User: The target, a bacterial polymerase nucleotidyl transferase domain-containing protein, is: MLTSGEILTFLRNNKLTLKNKYFVTEIGLFGSFARDEQNENSDIDFLVIFEPDTPDLYSVEKELKEYLKNHFNREVDISAKKWINPVFKPLILKEAVYA

The starting nanobody is: QVQLQESGGGLVQPGGSLRLSCIASGRTSGLNVMGWFRQVPGKERTFVSGVGLDSGSTYYVNSVKGRFTISRDRAKNTVYLQMNSLKPEDTAVYYCAAVDIKSGIQYWGQGTQVTVSS

This is the structural model for those sequences.
Amino acid sequence: MLTSGEILTFLRNNKLTLKNKYFVTEIGLFGSFARDEQNENSDIDFLVIFEPDTPDLYSVEKELKEYLKNHFNREVDISAKKWINPVFKPLILKEAVYA
Amino acid sequence: QVQLQESGGGLVQPGGSLRLSCIASGRTSGLNVMGWFRQVPGKERTFVSGVGLDSGSTYYVNSVKGRFTISRDRAKNTVYLQMNSLKPEDTAVYYCAAVDIKSGIQYWGQGTQVTVSS
């Protein structure tokens, strides 16, 4: 069964690709994988911070999602959360385990 | 579909204490953060305190630090706000809020009145 450790190891090993191709500055896990409560049907929940001024961010997010989905062979969710109430941002950032 | 229900408000004298509770029901497994806002009539809701449901990390606005304590019971989908050393300035309707990071939705409760008056 896929583990958070395996996911984090992949992310760390591919940080240059994530930064150079997908404009990622920070990436972490939250949800069931971060809690070690995942099952074989669990989606992988990623919290992502992109470089400022990333062009066409919607397309970049979609391509990143497909990249991660294809590697892990299961559904993934990308959450970039710039639009959530900023008072919650410090708490939200602490809910993820980062690569 | 998440519903939040606050309880525990009331009338107290300055220096008194109250304990607010907020119970989440519905699709609660996706919630990541819960907290409290308060609103004085004619003004915007302002943040009071929050807690990360997985991490237990807490955050407080400066005016309540040392007087208010937020806690959570993840298994019961419940958040508590212990309010000590209450001041007239704490008088407000207190609203529970919860955030689902994945959907980006922030949920609100109906509010509970806290009145601090001699």

Where do they meet?

Reply: The target offers a hydrophobic, largely helical patch of Val87, Phe88, Pro90, Leu91 and Ile92, with Phe30 nearby. Its Arg35 and Glu95 meet the binder's CDR2 loop, while its Asp43, Asp45 and Asp77 meet CDR3. Numbering is sequential along each chain, not an antibody scheme. All structures and binding changes here are computed, and none is confirmed by measurement.

User: What happens with the binder's Asn32 to Trp and Gly50 to Gln? Asn32 grazes target Phe30 and Glu95, and Gly50 grazes Leu91.

Reply: The mutant is computed to be strongly unfavorable, with no reliable binding mode. Both mutations add bulk at the interface, so crowding is plausible. The starting design remains the running best.

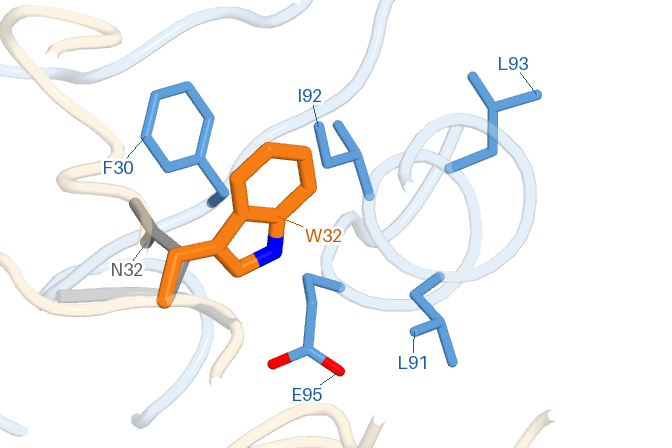
Asn32 to Trp, overlaid on the earlier complex near target Phe30 and Glu95, with the old side chain gray, the new orange and target residues blue. These views use one predicted model apiece and draw its polar contacts as dashes; the text follows the consensus of the predictions, so the two can differ.

User: Next are Asp54 to Tyr, Val99 to Leu and Gln106 to Met. Asp54 forms a salt bridge with target Arg35, Val99 touches Ile84 and Phe88, and Gln106 touches Phe88.

Reply: The modelled interaction gets weaker. Leu99 and Met106 still reach target Phe88, and Tyr54 lies against Arg35, but it has no charge to pair with it. The lost salt bridge is a likely cost.

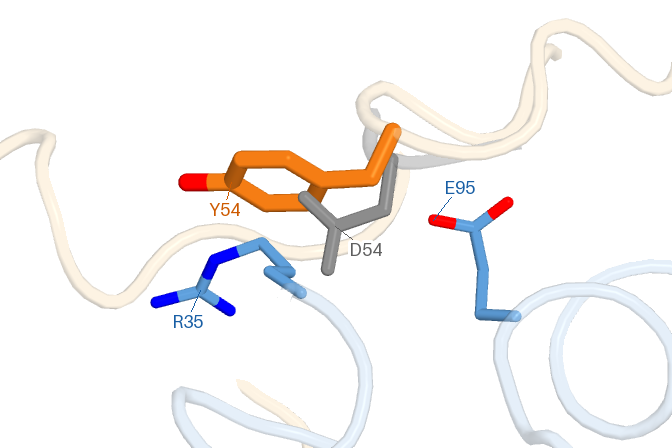
Asp54 to Tyr beside target Arg35 and Glu95.

User: And Val51 to Ile with Gln106 to Ser? Val51 only brushes target Leu91, while Gln106 rests on Phe88.

Reply: This mutant is inferior by the score. Ile51 remains peripheral, and Ser106 holds no steady contact, probably being too short to reach the target's Phe88 ring.

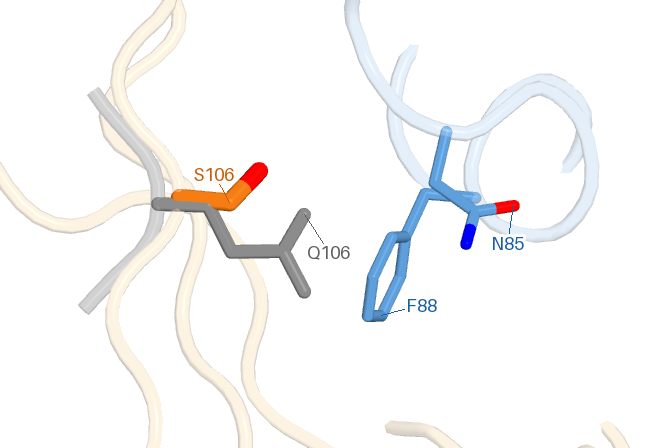
Gln106 to Ser near target Asn85 and Phe88.

User: What about Asp54 to Leu and Val99 to Gly, which pair with target Arg35 and cover Ile84 and Phe88, respectively?

Reply: The modelled interaction gets much weaker, and no convincing complex emerges. Leucine cannot form the salt bridge, and glycine has no side chain to cover the patch. Either could be responsible.

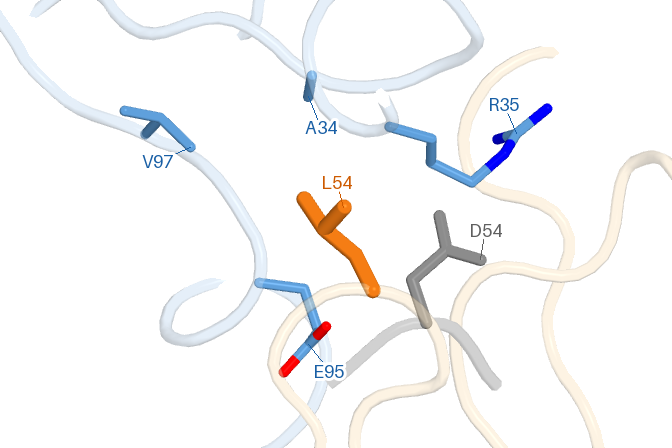
Asp54 to Leu near target Arg35 and Glu95.

User: Take Leu53 to Ile, Tyr59 to Met and Gly104 to Asn. Leu53 has a backbone hydrogen bond to target Glu95, Tyr59 leans on Leu91, and Gly104 skims Lys81 and Ile84.

Reply: Together they are computed to be favorable, and all enter the running best. Ile53 keeps the backbone bond, Met59 spans target Pro90 and Leu91, and Asn104 meets Ile84. The binder's Phe47 also reaches Phe88. Broader hydrophobic coverage may explain the gain, though no single mutation can be credited.

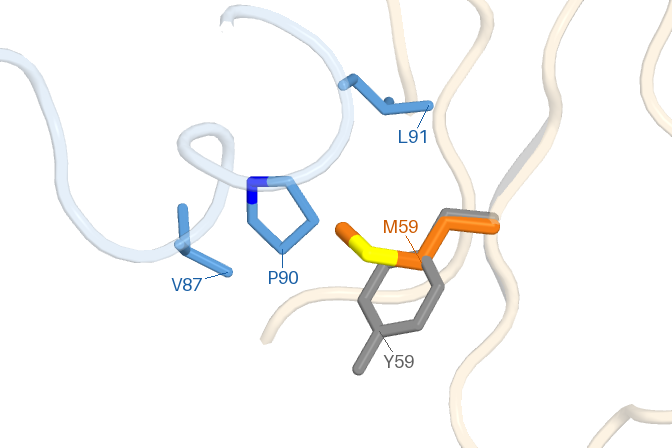
Tyr59 to Met beside target Val87, Pro90 and Leu91.

User: How do Gly50 to Ser, Gly56 to Asp and Thr58 to Ile fare? The old residues lie lightly against target Phe88 and Leu91, Glu95, and Leu91, respectively.

Reply: They are far inferior by the score. Ser50 presses on target Leu91, while Asp56 and Ile58 make no lasting contact. Packing shifts: the binder's Val33 loses Phe88 and Ile92, and its Phe47 trades Val87 for Leu91. Ser50 may nudge the helix aside, and Asp56 may repel target Glu95.

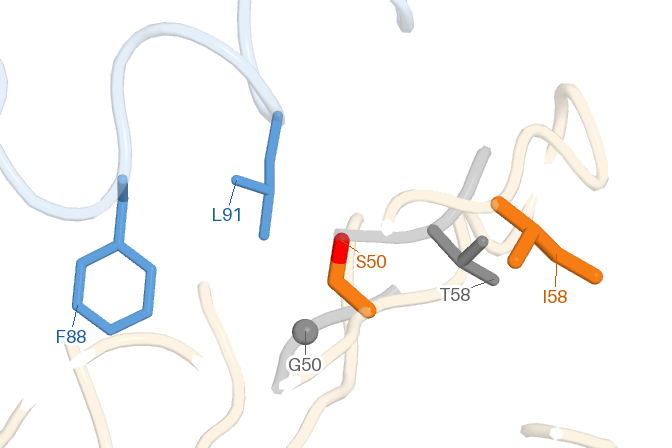
Gly50 to Ser and Thr58 to Ile near target Phe88 and Leu91.

User: Consider Ser57 to Lys and Lys102 to Leu. Ser57 touches target Lys94, and Lys102 forms salt bridges with Asp43, Asp45 and Asp77.

Reply: The pair is computed to be strongly unfavorable. Leu102 contacts target Phe30 and Asp77 but leaves the acidic cluster without its positive partner, probably a heavy cost. Lys57 also puts a like charge against target Lys94.

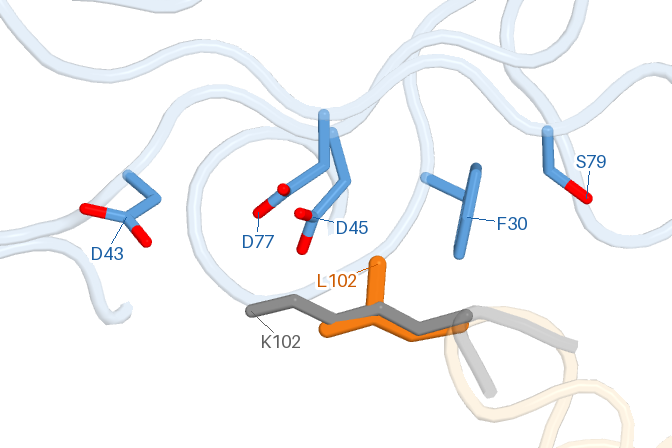
Lys102 to Leu among target Phe30, Asp43, Asp45 and Asp77.

User: What of Gly35 to Tyr with Ser57 to Ala? The binder's Gly35 hardly reaches target Phe88, and Ser57 sits against Lys94.

Reply: The modelled interaction gets stronger, and both mutations join the running best. Tyr35 lies against target Phe88 and Leu91 and hydrogen-bonds to the Phe88 backbone, while Ala57 makes only glancing contact. The binder's Trp108 gains Phe88 as its Val33 and Phe47 lose it. Tyrosine probably fills space that glycine leaves empty, although it is not tested alone.

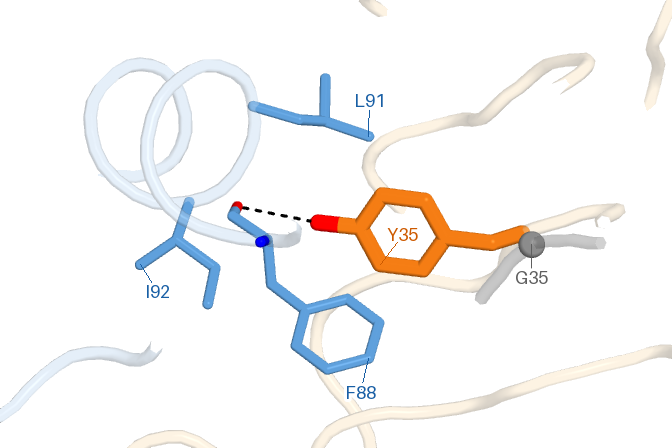
Gly35 to Tyr beside target Phe88, Leu91 and Ile92.

User: Now Met34 to Glu, Tyr35 to Asp and Ile53 to Trp. Tyr35 grips target Phe88 and Leu91, while Met34 and Ile53 now just skirt Leu91 and Glu95, respectively.

Reply: The result is far inferior by the score, with no dependable placement on the target. Asp35 swaps a ring for a charge facing hydrophobic residues. Position 34 usually points into a nanobody's core, so glutamate may also disturb the fold.

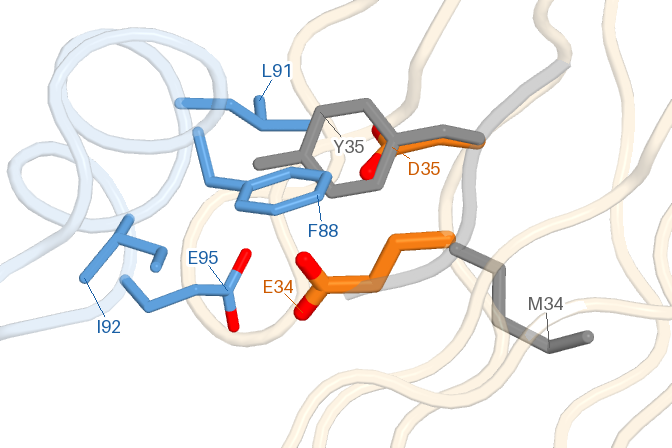
Tyr35 to Asp and Met34 to Glu, overlaid on the earlier complex near target Phe88 and Leu91.

User: And Gly50 to Phe with Asn104 to Phe? Gly50 grazes target Leu91, and in the running best Asn104 hydrogen-bonds to the Trp83 backbone.

Reply: The modelled interaction gets much weaker, and the complex becomes uncertain. A phenylalanine side chain cannot make that hydrogen bond, and position 50 may have no room for a ring.

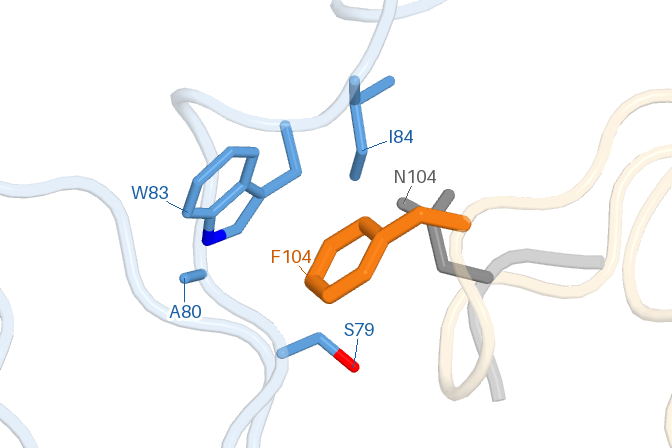
Asn104 to Phe near target Trp83 and Ile84.

User: How about Asn32 to His, Tyr35 to Trp and Lys102 to Tyr? Asn32 brushes target Phe30 and Glu95, Tyr35 bonds to the Phe88 backbone, and Lys102 now pairs with Asp43 and Asp77.

Reply: These are computed to be strongly unfavorable, leaving no trustworthy arrangement. Tyr102 gives up the positive charge, as leucine does there. Trp35 is aromatic, but it lacks the hydroxyl and may be too large.

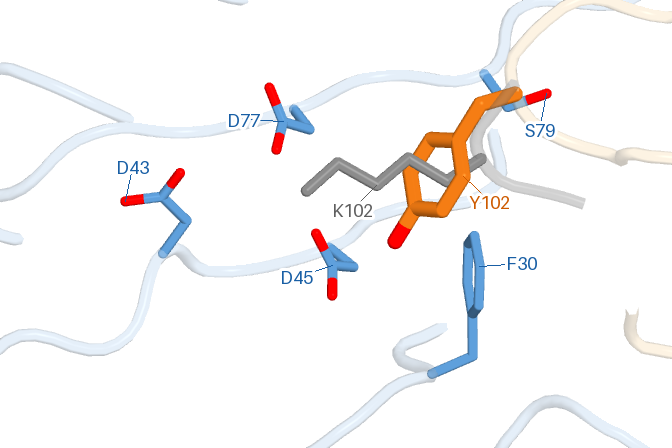
Lys102 to Tyr near target Asp43, Asp45 and Asp77.

User: What follows from Asn32 to Phe, Gly50 to Ser and Ile53 to Ser? The old residues have faint contacts with target Phe30 and Glu95, Leu91, and Glu95, respectively.

Reply: The mutant is inferior by the score. Phe32 finds no steady partner, Ser50 only grazes target Leu91, and Ser53 makes a backbone bond to Glu95. The binder's Tyr35 loses Leu91 and its Ile101 loses Ile92, which may outweigh contacts gained elsewhere.

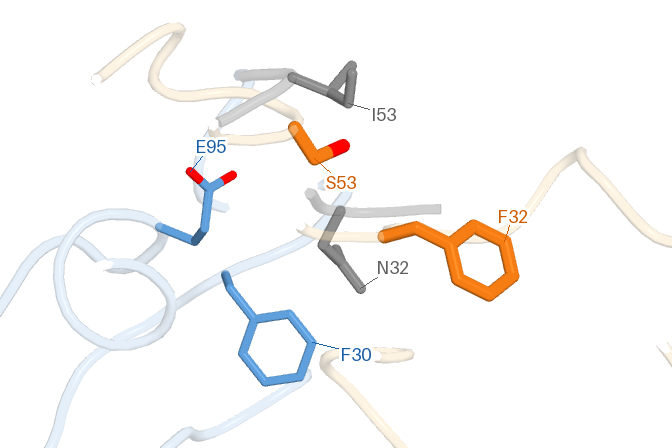
Ile53 to Ser and Asn32 to Phe near target Phe30 and Glu95.

User: Take Val33 to Ile and Gly50 to Pro. Val33 nestles against target Leu91, Ile92 and Glu95, and Gly50 skims Leu91.

Reply: The modelled interaction gets far weaker, and no binding mode is convincing. Proline may distort the binder's strand, and even isoleucine's extra carbon might crowd a snug position.

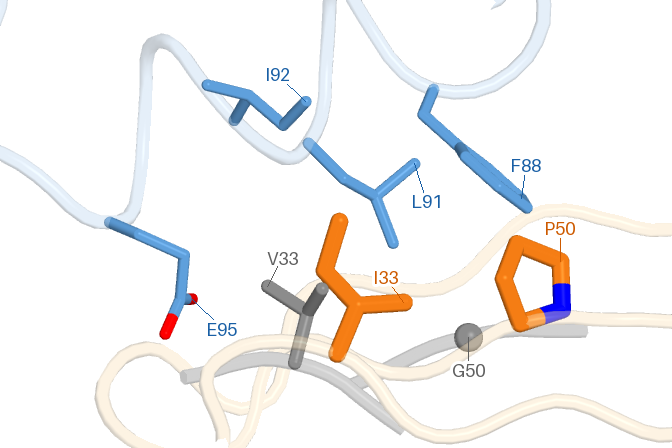
Val33 to Ile and Gly50 to Pro near target Leu91, Ile92 and Glu95.

User: What about Met34 to Pro, Tyr35 to Arg and Asp54 to Leu? Met34 is marginally near target Leu91, Tyr35 covers Phe88 and Leu91, and Asp54 pairs with the target's Arg35.

Reply: They are computed to be strongly unfavorable, without a reliable complex. Each is suspect: proline can disrupt a strand, arginine brings charge to the hydrophobic patch, and leucine removes the salt bridge.

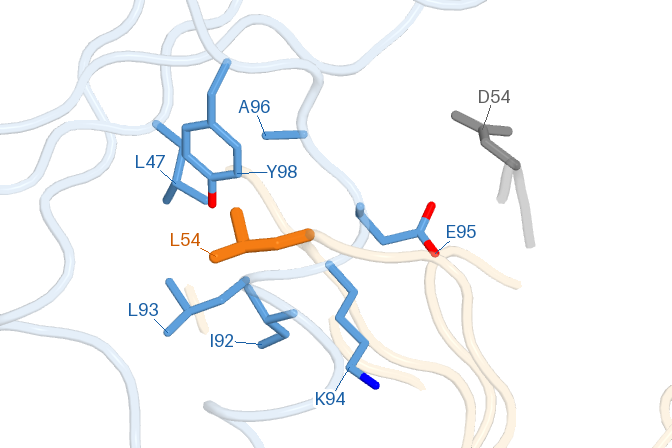
Asp54 to Leu, overlaid on the earlier complex near target Lys94 and Glu95.

User: And Val33 to His with Tyr35 to Leu? Both old residues touch target Leu91, with Val33 also on Ile92 and Glu95, and Tyr35 on Phe88.

Reply: This pair is far inferior by the score, and its placement is unresolved. Leu35 is hydrophobic but cannot supply tyrosine's hydrogen bond, while His33 is probably too bulky or polar for its spot.

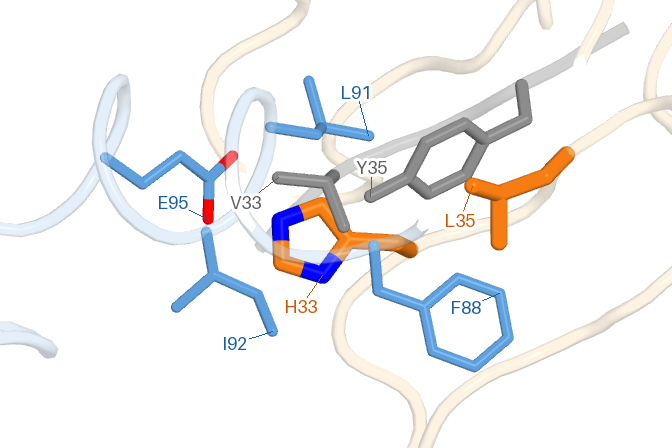
Val33 to His and Tyr35 to Leu near target Phe88, Leu91 and Ile92.

User: Consider Val51 to Lys and Ser55 to Asn. Val51 brushes target Leu91, and Ser55 hydrogen-bonds to Glu95 through both backbone and side chain.

Reply: The modelled interaction gets weaker. Asn55 still hydrogen-bonds to target Glu95 and adds packing, and Lys51 stays peripheral, so the contacts do not explain the decline.

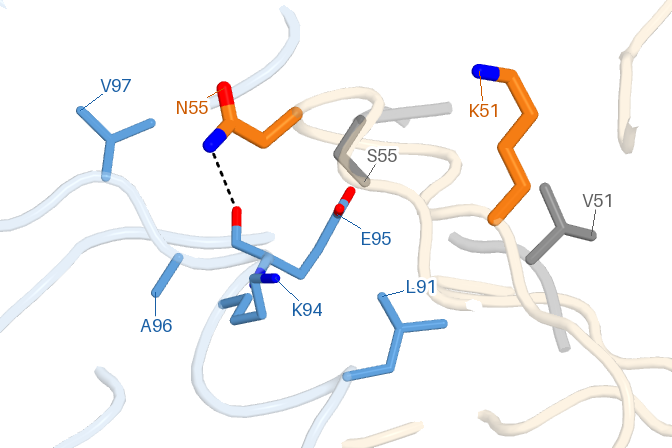
Ser55 to Asn and Val51 to Lys near target Leu91, Lys94 and Glu95.

User: How do Gly52 to Ala, Asp54 to Glu and Ser55 to Thr compare? Gly52 skirts target Leu91 and Glu95, Asp54 pairs with Arg35, and Ser55 bonds to Glu95.

Reply: They are computed to be strongly unfavorable. The salt bridge and hydrogen bonds survive, and all the new residues press on target Glu95. However, the binder's Val33 loses Glu95 and its Val99 loses Ile92, suggesting that a bulkier loop pushes neighboring contacts apart.

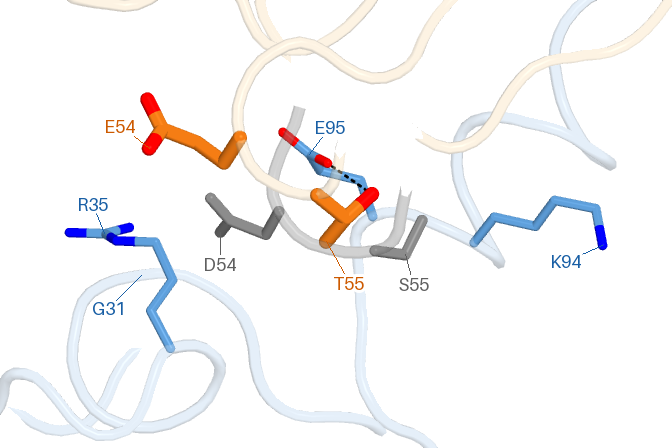
Asp54 to Glu and Ser55 to Thr near target Arg35 and Glu95.

User: What happens with Tyr35 to Glu, Gly52 to Gln and Ile53 to Glu? Tyr35 holds target Phe88 and Leu91, while Gly52 and Ile53 lie loosely by Glu95.

Reply: The modelled interaction gets much weaker, with no credible complex. Glu35 puts charge against the hydrophobic patch, Gln52 may be crowded, and Glu53 may repel target Glu95.

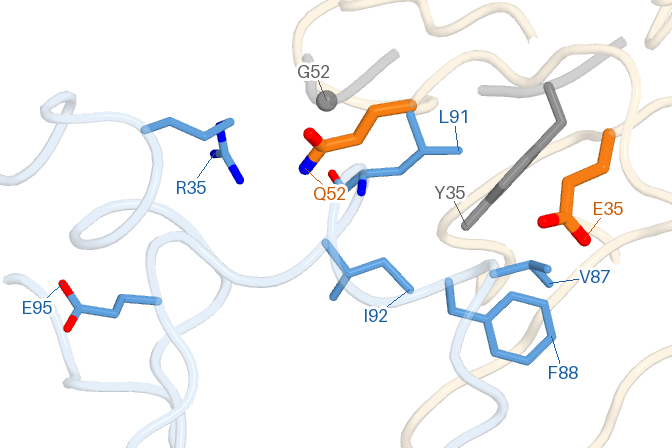
Tyr35 to Glu and Gly52 to Gln near target Phe88, Leu91 and Glu95.

User: Which design is best overall?

Reply: It carries Gly35 to Tyr, Leu53 to Ile, Ser57 to Ala, Tyr59 to Met and Gly104 to Asn. It is far superior to the start by the score, and its interface is predicted with confidence.

Its sequence is: QVQLQESGGGLVQPGGSLRLSCIASGRTSGLNVMYWFRQVPGKERTFVSGVGIDSGATMYVNSVKGRFTISRDRAKNTVYLQMNSLKPEDTAVYYCAAVDIKSNIQYWGQGTQVTVSS

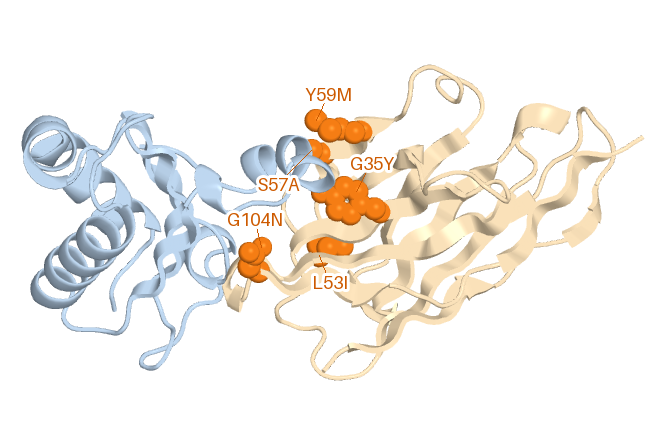
The whole final complex, with the target pale blue, the binder pale orange and side chains differing from the start as orange spheres.

User: What does this target want from a binder?

Reply: The predictions favor close coverage of the target's Phe88, Leu91 and Ile92. On the binder, that means tyrosine at 35, offering both a ring and a hydrogen bond, compact hydrophobic residues at 33, 99 and 101, and methionine at 59. Phe37, Gln106 and Trp108 complete the cover over target Phe88.

Around this patch they favor matched polar partners: lysine at 102 for the target's aspartates, aspartate at 54 for its Arg35, serine at 55 for its Glu95, and asparagine at 104 for its Trp83 backbone.

Because mutations come in groups, individual roles remain inferences. With that caution, the predictions favor keeping the binder's Gly50 and Gly52, and avoiding rings at 32, charge or proline at 34, charge at 35, extra bulk against target Glu95, and loss of the salt bridges at 54 and 102.